Biochemist: The target is a polyketide cyclase from Micromonosporaceae, with this sequence: MIHPWAGHGVSWARRDTYRSDVTQPRAESSMHAEALIAASPQQVYTHLVDVARWPDWVPGVRATRVPGGIRLGAEFEVEMYGARLEAVVTEYEPDTRFGWIGSSVDLSIYQAWILVPVAPGTHVIAKKVERELTTVLMRNSPAEEIYYAHQDTLLRLKQRAEGVAPSA

The starting binder is a nanobody, numbered sequentially along the chain: EVQLVESGGGLVQPGRSLTLSCAASGFTVSLNIMGWYRQAPGKQRELVAAILASIINYADSVKGRFTISRDNAKNSIYLQMNSLRPEDTALYYCARDNFDNDSGEPFYWGQGTQVTVSS

Here is the predicted structure of the unmutated complex.
């Protein structure tokens, strides 16, 4: 389903599933977004992997802690949606692919980005999977902000990479 | 080809210890959510312990008694089980949790190794 945000050059889809193959069943939400960004893959990737600056532009991210450089297997912390996640970079190919998995007691997030060069810019494909071990935080968050956060992140990446300041 | 091979199960008396091992091939354990699960007769399979990089989570029933660990050079995970109780009797599975679910399978399971705690 194409969301009303599609008019901003971002397309988006969401799927929810319920997994019951273990005694503690869990809800998962899978979100997909795509955009064309008028910047080179290197320019887009530089912003994407600068985890220390995510609080400046990524919706819902309040803080990060990045004790080392970002590379495959790097560990970092991110505070988002009212949860503190411990995270590891699980996919890392410069200018092409970036992915991470983060977890807290109640929330786990997988996020991955694929960058494909297209003249004169970059086709960005973004995927996020969220998994709740309980129903507390994610179900109590503002539905609009959480529900659309993935595509809003991609719109913010587009604005940042193209040199457009976001609205306050 | 993804493979998970568990070993180390057996019959032990209450209060004793066992170490379970899981050798993985076809993927890198340190970049995936790995875990130990168990299924007692007539029960559903339940999480015992999970590990992702330095992030570890235990079921409440095993906290302080069981320890999950990983050896990256051997691409293996382990479960040290101390102070075993009859309630720990189960078939223990090593698993990769396919969080991204791109394969369509929620988990890749090993064959399981039996742990029996009995007088």
């Amino acid at each position: 389903m194409i969301h009303p945000w599609a008019g901003h050059g971002v397309s988006w889809a969401r799927r929810d599933t319920y997994r019951s193959d273990v005694t503690q069943p869990r809800a998962e939400s899978s979100m997909h977004a795509e955009a064309l960004i008028a910047a080179s893959p290197q320019q887009v990737y530089t912003h994407l992997v600068d985890v220390a600056r995510w609080p400046d532009w990524v919706p819902g991210v309040r803080a990060t802690r990045v004790p080392g450089g970002i590379r495959l297997g790097a560990e970092f912390e991110v505070e988002m949606y009212g949860a503190r996640l411990e995270a590891v970079v699980t996919e890392y190919e410069p200018d092409t692919r970036f992915g991470w998995i983060g977890s807290s007691v109640d929330l786990s997030i997988y996020q991955a980005w694929i960058l494909v060069p297209v003249a004169p810019g970059t086709h960005v494909i973004a995927k996020k999977v969220e998994r709740e071990l309980t129903t507390v935080l994610m179900r109590n968050s503002p539905a609009e902000e959480i529900y659309y956060a993935h595509q809003d992140t991609l719109l913010r990446l587009k604005q940042r990479a193209e040199g457009v300041a976001p609205s306050a | 080809e993804v493979q998970l091979v568990e070993s180390g199960g057996g019959l032990v008396q209450p209060g004793r210890s066992l170490t379970l091992s899981c050798a993985a091939s076809g993927f890198t354990v340190s970049l995936n959510i790995m875990g130990w699960y168990r299924q007692a007769p007539g029960k559903q399979r339940e999480l015992v312990a999970a590990i992702l990089a330095s992030i570890i989570n235990y079921a409440d029933s095993v906290k302080g008694r069981f320890t999950i660990s990983r050896d990256n050079a051997k691409n293996s995970i382990y479960l040290q089980m101390n102070s075993l109780r009859p309630e720990d009797t189960a078939l223990y599975y090593c698993a990769r949790d396919n969080f991204d679910n791109d394969s369509g399978e929620p988990f890749y399971w090993g064959q399981g190794t039996q742990v029996t705690v009995s007088s």

All structures, and all verdicts on whether binding rises, falls or holds, are computed rather than measured.

For the first round, would Pro106→His in the binder's CDR3 disrupt binding to the target?

Structural biologist: No, predicted binding looks undisturbed. Proline rests against target Arg19, and histidine does the same, so the polar ring adds no evident interaction. The starting design remains the parent sequence, the best so far and the one we mutate.

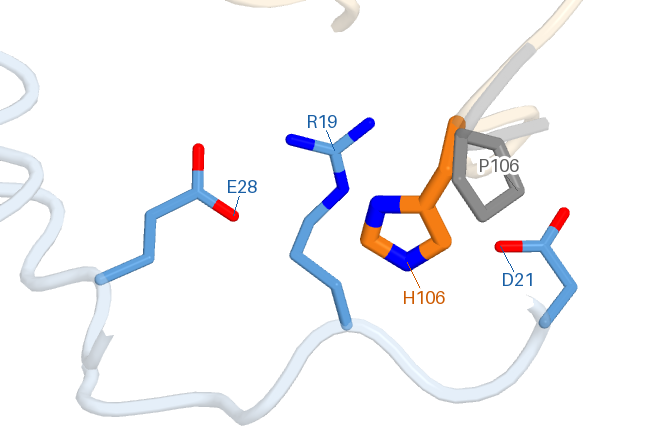
Pro106→His near target Arg19, Asp21 and Glu28, with the old side chain gray, the new one orange and target residues blue. Throughout, dashed lines are the polar contacts of just the one model drawn; only those that persist from model to model count as bonds in the text.

Biochemist: Can you help me understand how Asp97→Asn, also in CDR3, affects recognition of the target?

Structural biologist: Recognition is predicted to suffer badly. Asp97 forms salt bridges with target Arg19, Arg26 and Arg131, whereas the variant cannot be placed reliably on the target. Asparagine is nearly the same size but neutral, which suggests that negative charge matters beside these arginines. We keep aspartate.

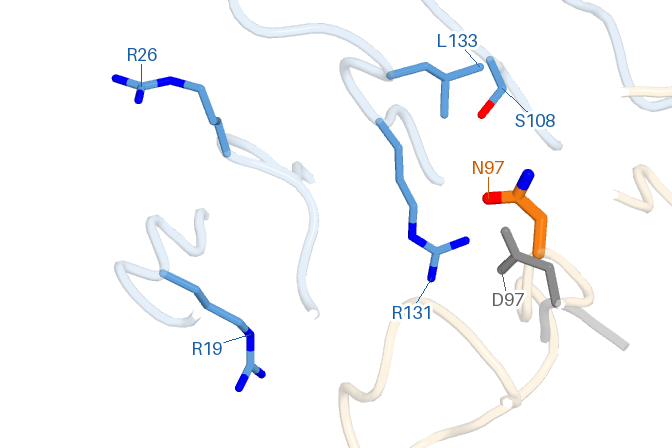
Asp97→Asn beside target Arg19, Arg26 and Arg131.

Biochemist: Would Leu31→Met/Asp97→Glu bind more weakly than the parent sequence, or more strongly?

Structural biologist: More strongly, the prediction says. In CDR1, the flexible Met31 keeps leucine's contact with target Leu72 and also reaches Thr90. Glu97 preserves the charge on a longer arm, retaining the salt bridge to target Arg131 and exchanging those to Arg19 and Arg26 for a hydrogen bond to Ser108.

Binder Asn98, Phe99 and Asn101 gain hydrogen bonds to target Arg131, Lys127 and Ser30, respectively, while some packing is lost elsewhere. Neither mutation can be credited alone, and both enter the parent sequence.

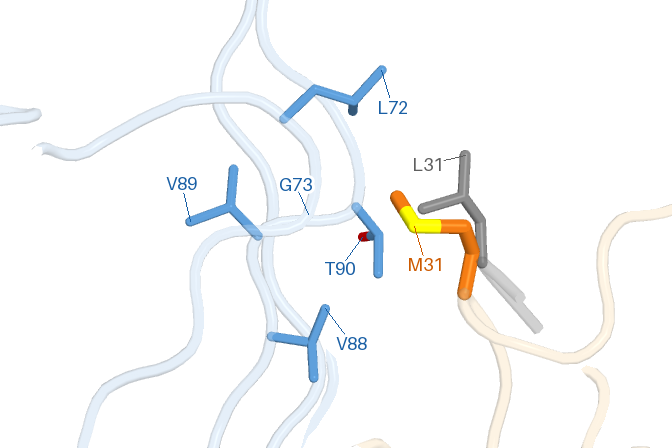
Leu31→Met beside target Leu72, Gly73 and Thr90.

Biochemist: Relative to that parent sequence, is Leu52→Tyr in CDR2 a tighter or a looser binder?

Structural biologist: Much looser, as modelled. Leu52 lies against target Val88, Ile101 and Gly102, a largely nonpolar patch of strand surface. With tyrosine, no dependable binding arrangement emerges. Its larger, hydroxyl-bearing ring may fit that patch poorly, and leucine stays.

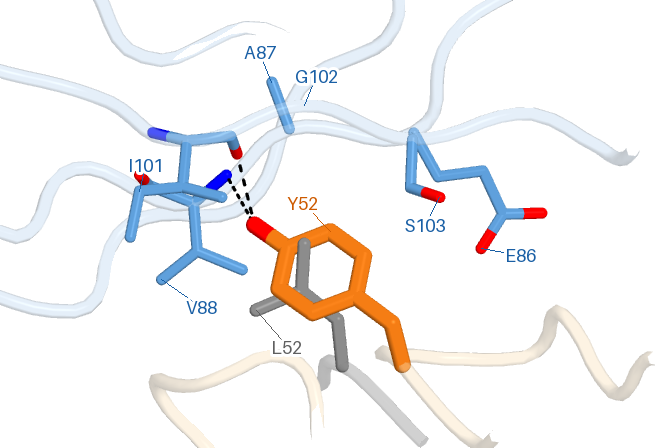
Leu52→Tyr beside target Val88, Ile101 and Gly102.

Biochemist: Is Met31→His/Ile33→Tyr in CDR1 something I'd regret ordering, binding-wise?

Structural biologist: Probably; predicted binding gets far worse. Met31 contacts target Leu72 and Thr90, and binder Ile33 contacts target Ile101, but the variant's position on the target is uncertain. More polar rings may be poor substitutes for these aliphatic chains, though either mutation could be responsible. Neither is kept.

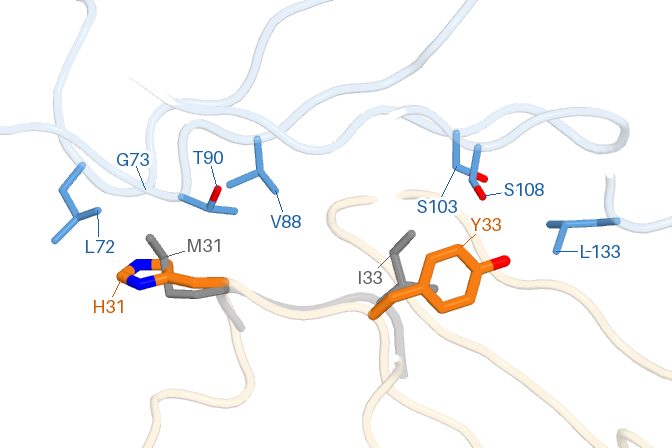
Met31→His/Ile33→Tyr with target Leu72, Thr90, Ser103 and Ser108.

Biochemist: Would Ala53→His in CDR2 disrupt binding?

Structural biologist: No, computed binding is about the same. Alanine touches target Glu75. Histidine keeps that contact, adds a hydrogen bond to it and reaches target Val88. The cost of taking polar groups out of water may offset those gains, and the parent sequence is unchanged.

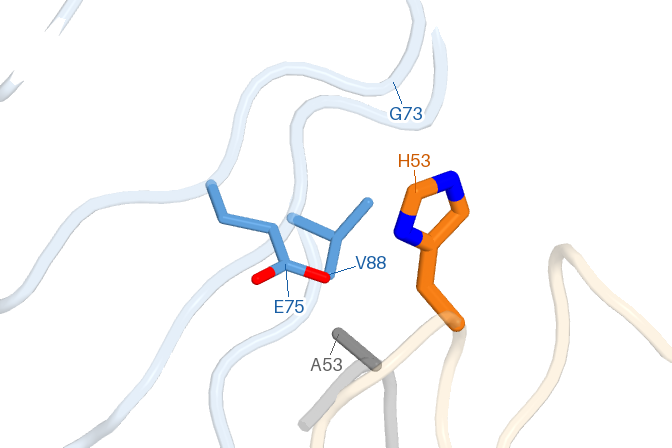
Ala53→His beside target Gly73, Glu75 and Val88.

Biochemist: I wonder what Pro106→Ala does to recognition of the target.

Structural biologist: Predicted recognition improves. In the current parent sequence, Pro106 sits against target Pro25, whereas alanine only grazes target Arg19, Asp21 and Arg131. Binder Ile33 also loses its packing with target Ile101, and binder Phe99 its backbone hydrogen bond to target Lys127.

Those contacts don't explain the gain. Removing proline may relax CDR3, but histidine brought no benefit in the earlier background, so small size may matter too. Ala106 is carried forward.

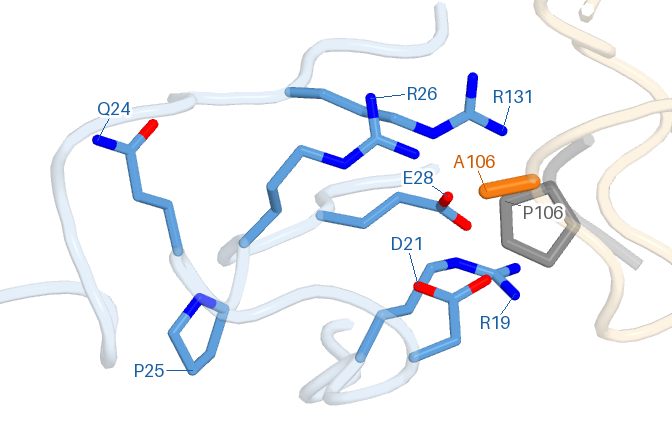
Pro106→Ala among target Arg19, Asp21, Pro25 and Arg131.

Biochemist: Would Ile33→Thr/Ala106→Tyr make binding weaker or stronger?

Structural biologist: Far weaker, by prediction. Ile33 skims target Ile101, Gly102, Ser103 and Ser108, while threonine brushes only Ile101. Tyr106 makes fuller contact than alanine, against target Arg19, Glu28 and Arg131. However, binder Ser54 loses a hydrogen bond to target Glu86, and binder Phe99 loses contact with target Ile109. The bulky ring might unsettle the fit, but threonine could also be responsible. We drop both.

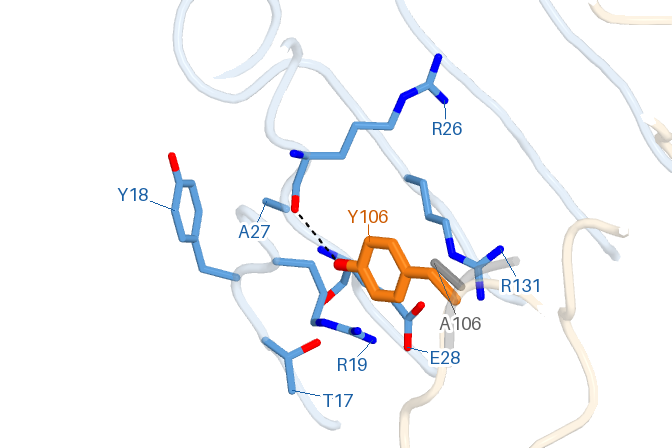
Ala106→Tyr beside target Arg19, Glu28 and Arg131.

Biochemist: Is Glu97→Leu tighter or looser than the parent sequence?

Structural biologist: It is expected to be much looser. Here Glu97 makes salt bridges with target Arg26 and Arg131 and a hydrogen bond to Ser108. Leucine's side chain can do neither, and the variant has no convincing bound orientation. Together with the asparagine result, this points to a need for a carboxylate, so Glu97 stays.

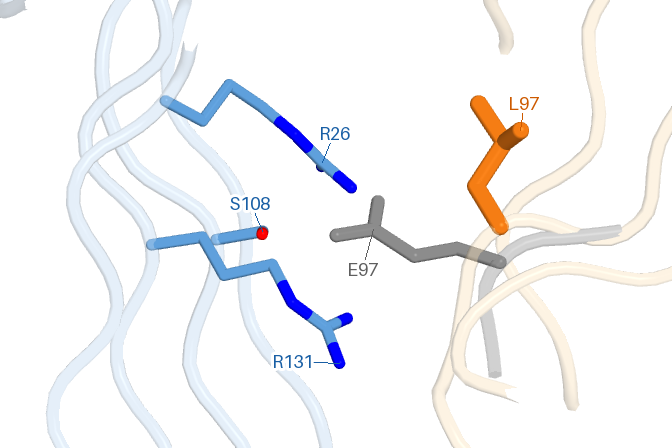
Glu97→Leu, laid onto the earlier design's pose, beside target Arg26, Ser108 and Arg131.

Biochemist: Would I regret ordering Leu52→Tyr/Ile55→Asn in CDR2?

Structural biologist: Probably; modelled binding falls sharply. Tyr52 keeps leucine's packing partners and hydrogen bonds to the backbone of target Val88 and Ile101. Asn55 keeps isoleucine's contact with target Glu86 and bonds to the backbone of Ser103. Yet binder Met31, Ala53 and Asn57 lose contact with target Thr90, Glu75 and Val105, respectively.

The new hydrogen bonds apparently fail to repay the lost packing. Tyr52 is a suspect because it also fares badly alone, and neither mutation is retained.

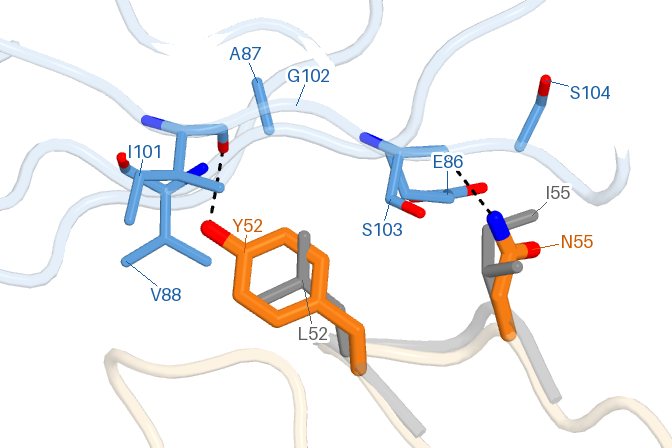
Leu52→Tyr/Ile55→Asn beside target Glu86, Val88, Ile101 and Ser103.

Biochemist: Would Ala53→Val disrupt binding to the target?

Structural biologist: No, it is predicted to enhance binding. Valine keeps the contact with target Glu75 and extends to Glu86, which also gains a backbone hydrogen bond from binder Ser54. Binder Glu46 regains contact with target Thr23, though some packing goes, including binder Leu52 against target Val88.

Glutamate has a nonpolar stem beneath its charge, and a compact branched side chain may fit these stems better than alanine or histidine does. Val53 joins the parent sequence.

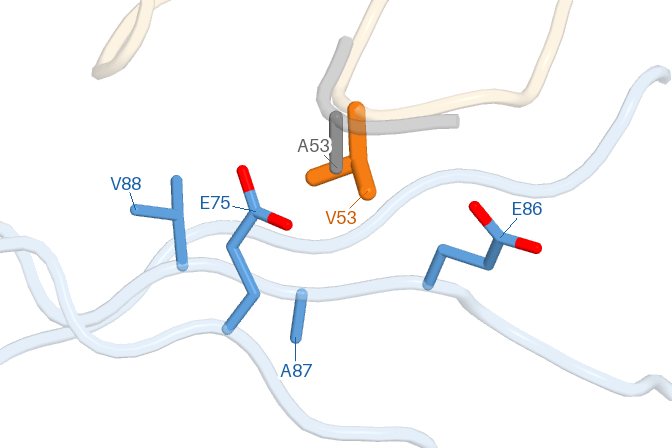
Ala53→Val beside target Glu75, Glu86 and Val88.

Biochemist: Help me understand the effect of Ile55→Leu on recognition.

Structural biologist: Recognition looks essentially the same in the prediction. Both isomers lie against target Glu86, Ser103 and Ser104, with a few contacts changing elsewhere. That surface seems indifferent to where the side chain branches, so we stay with Ile55.

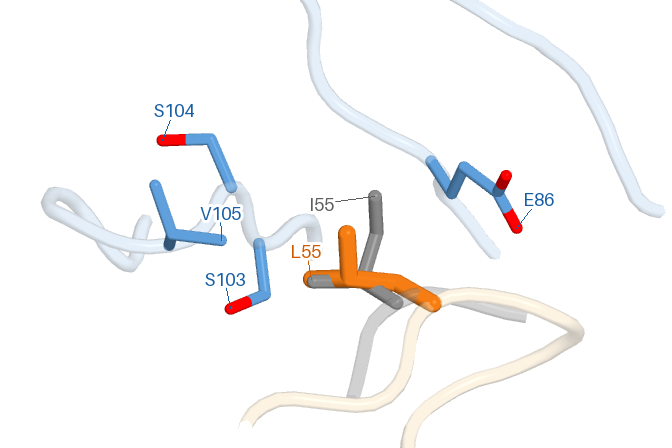
Ile55→Leu beside target Glu86, Ser103, Ser104 and Val105.

Biochemist: Would Glu97→Ser/Phe99→Leu in CDR3 bind more weakly or more strongly?

Structural biologist: Much more weakly, as computed. Ser97 offers target Arg131 a hydrogen bond in place of a salt bridge. Phe99 spans target Ile101, Ser108, Tyr110, Val129 and Arg131, but leucine misses the hydrophobic Ile101 and Val129. A salt bridge from binder Asp102 to target Lys127 appears without rescuing the design. Both lost charge and lost packing plausibly contribute, and the pair is discarded.

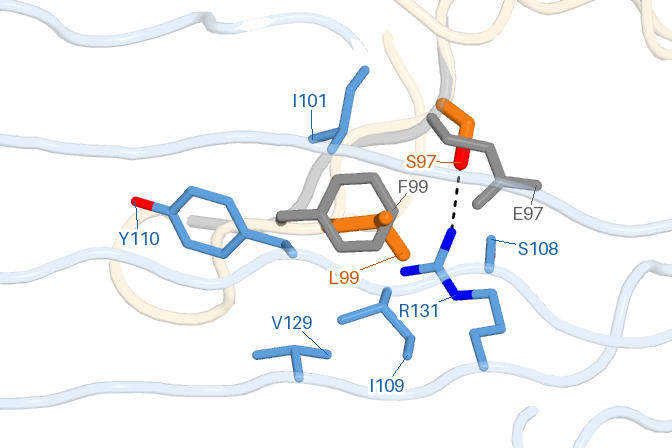
Glu97→Ser/Phe99→Leu beside target Ile101, Tyr110, Val129 and Arg131.

Biochemist: Is Ser30→Ile in the binder's CDR1 tighter or looser than the parent sequence?

Structural biologist: Far looser, according to the prediction. Serine just brushes target Val88, and isoleucine finds no lasting partner, so direct contacts explain little. Elsewhere, despite some new contacts, target Glu86 loses its packing with binder Val53 and its backbone hydrogen bond from binder Ser54. The effect may be indirect, perhaps through loop shape. Serine stays.

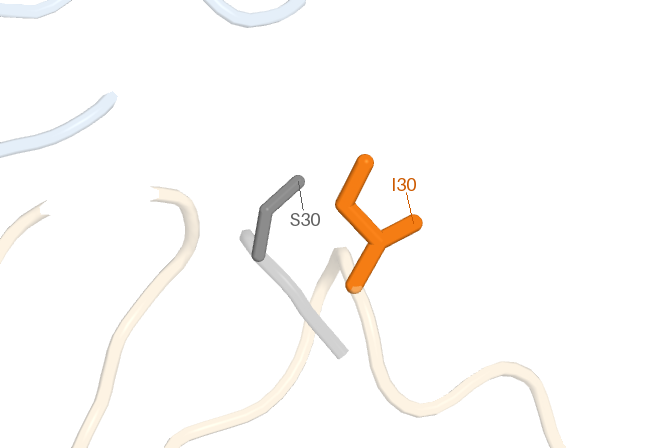
Ser30→Ile in the binder, with no target residue close enough to be drawn.

Biochemist: Is Met31→Leu/Asn32→Phe an order I'd regret?

Structural biologist: Probably; expected binding gets worse. Met31 nestles against target Leu72, Gly73 and Thr90, where leucine makes only glancing contact. Asn32 lightly touches target Ile101, while phenylalanine makes no consistent contact. The pair seems to loosen existing packing and add a hydrophobic ring with no target partner. We keep neither.

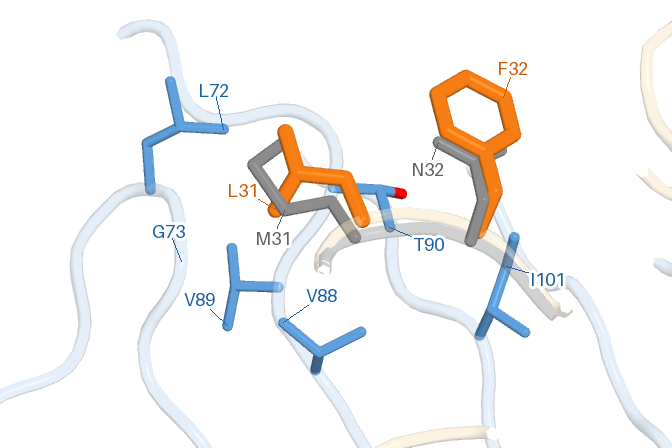
Met31→Leu/Asn32→Phe near target Leu72, Gly73, Thr90 and Ile101.

Biochemist: Would Ser54→Asn in CDR2 disrupt binding?

Structural biologist: No, modelled binding holds about steady. Both residues hydrogen bond to target Glu86 through backbone and side chain, so either small polar donor seems to satisfy that carboxylate. The parent sequence retains Ser54.

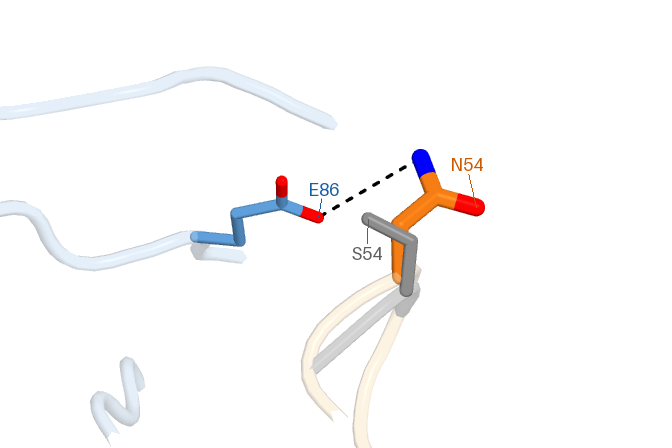
Ser54→Asn beside target Glu86.

Biochemist: I wonder how Asn32→Ile affects recognition.

Structural biologist: Predicted recognition suffers. Asparagine's faint contact with target Ile101 disappears, and the binder shifts on the target. Binder Leu52 and Val53 gain contact with target Val88, but binder Met31, Tyr37 and Gln44 lose interactions with target Gly73, Val22 and Ser20, respectively. Asn32 may support the shape of CDR1 more than it grips the target, and it stays.

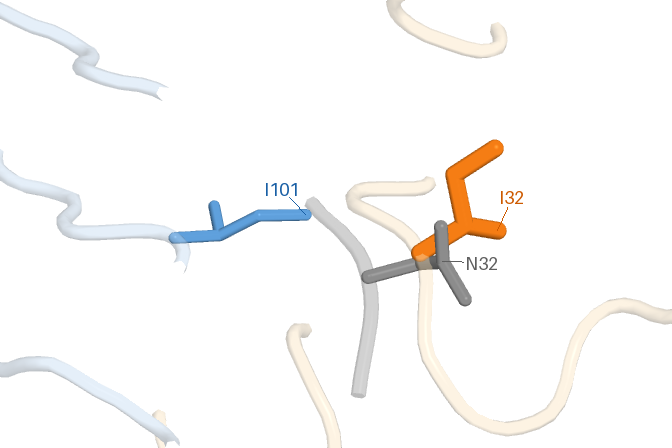
Asn32→Ile near target Ile101.

Biochemist: Which design comes out best overall?

Structural biologist: The one carrying Leu31→Met/Ala53→Val/Asp97→Glu/Pro106→Ala. It is predicted to bind far better than the start, and its interface is modelled with confidence. Its sequence is: EVQLVESGGGLVQPGRSLTLSCAASGFTVSMNIMGWYRQAPGKQRELVAAILVSIINYADSVKGRFTISRDNAKNSIYLQMNSLRPEDTALYYCARENFDNDSGEAFYWGQGTQVTVSS

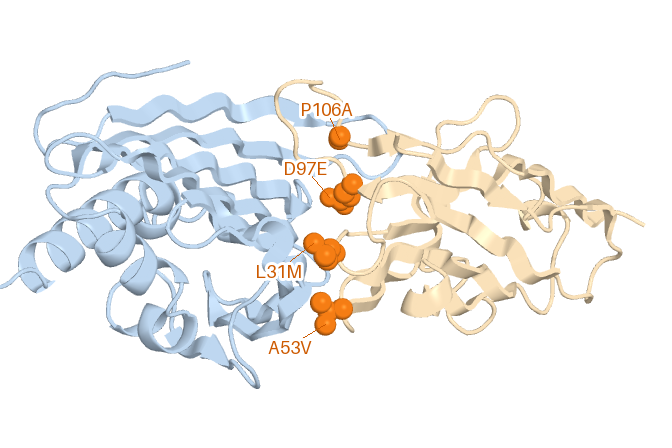
The final complex, with the target pale blue, the binder pale orange and the side chains that differ from the start as orange spheres.

Biochemist: So what does this target want from a binder?

Structural biologist: In CDR3, the predictions favor a carboxylate at 97 facing target Arg131, and a small alanine at 106 beside target Arg19. Binder Phe99 covers the patch around target Ile101, Tyr110 and Val129 and looks worth keeping, though no round changes it alone.

In CDR2, they favor aliphatic packing: Leu52 against target Ile101 to Ser103, Val53 against target Glu75 and Glu86, and isoleucine or leucine at 55. Serine or asparagine at 54 supplies hydrogen bonds to target Glu86. In CDR1, Met31 suits target Leu72, Gly73 and Thr90, although its own contribution is never isolated. The binder's framework residues Tyr37, Gln44, Arg45, Glu46 and Trp109 hold the target's Ser20 to Thr23 loop, but are untested by mutation.

The predictions argue against removing the charge at binder position 97, putting tyrosine at 52, or making Ser30 and Asn32 hydrophobic, even though they hardly touch the target. Tyrosine at 33 or 106 is also suspect, on the evidence of paired mutations only. Overall, they favor modest changes that preserve charge and refine packing over bulky ones that simply add contacts.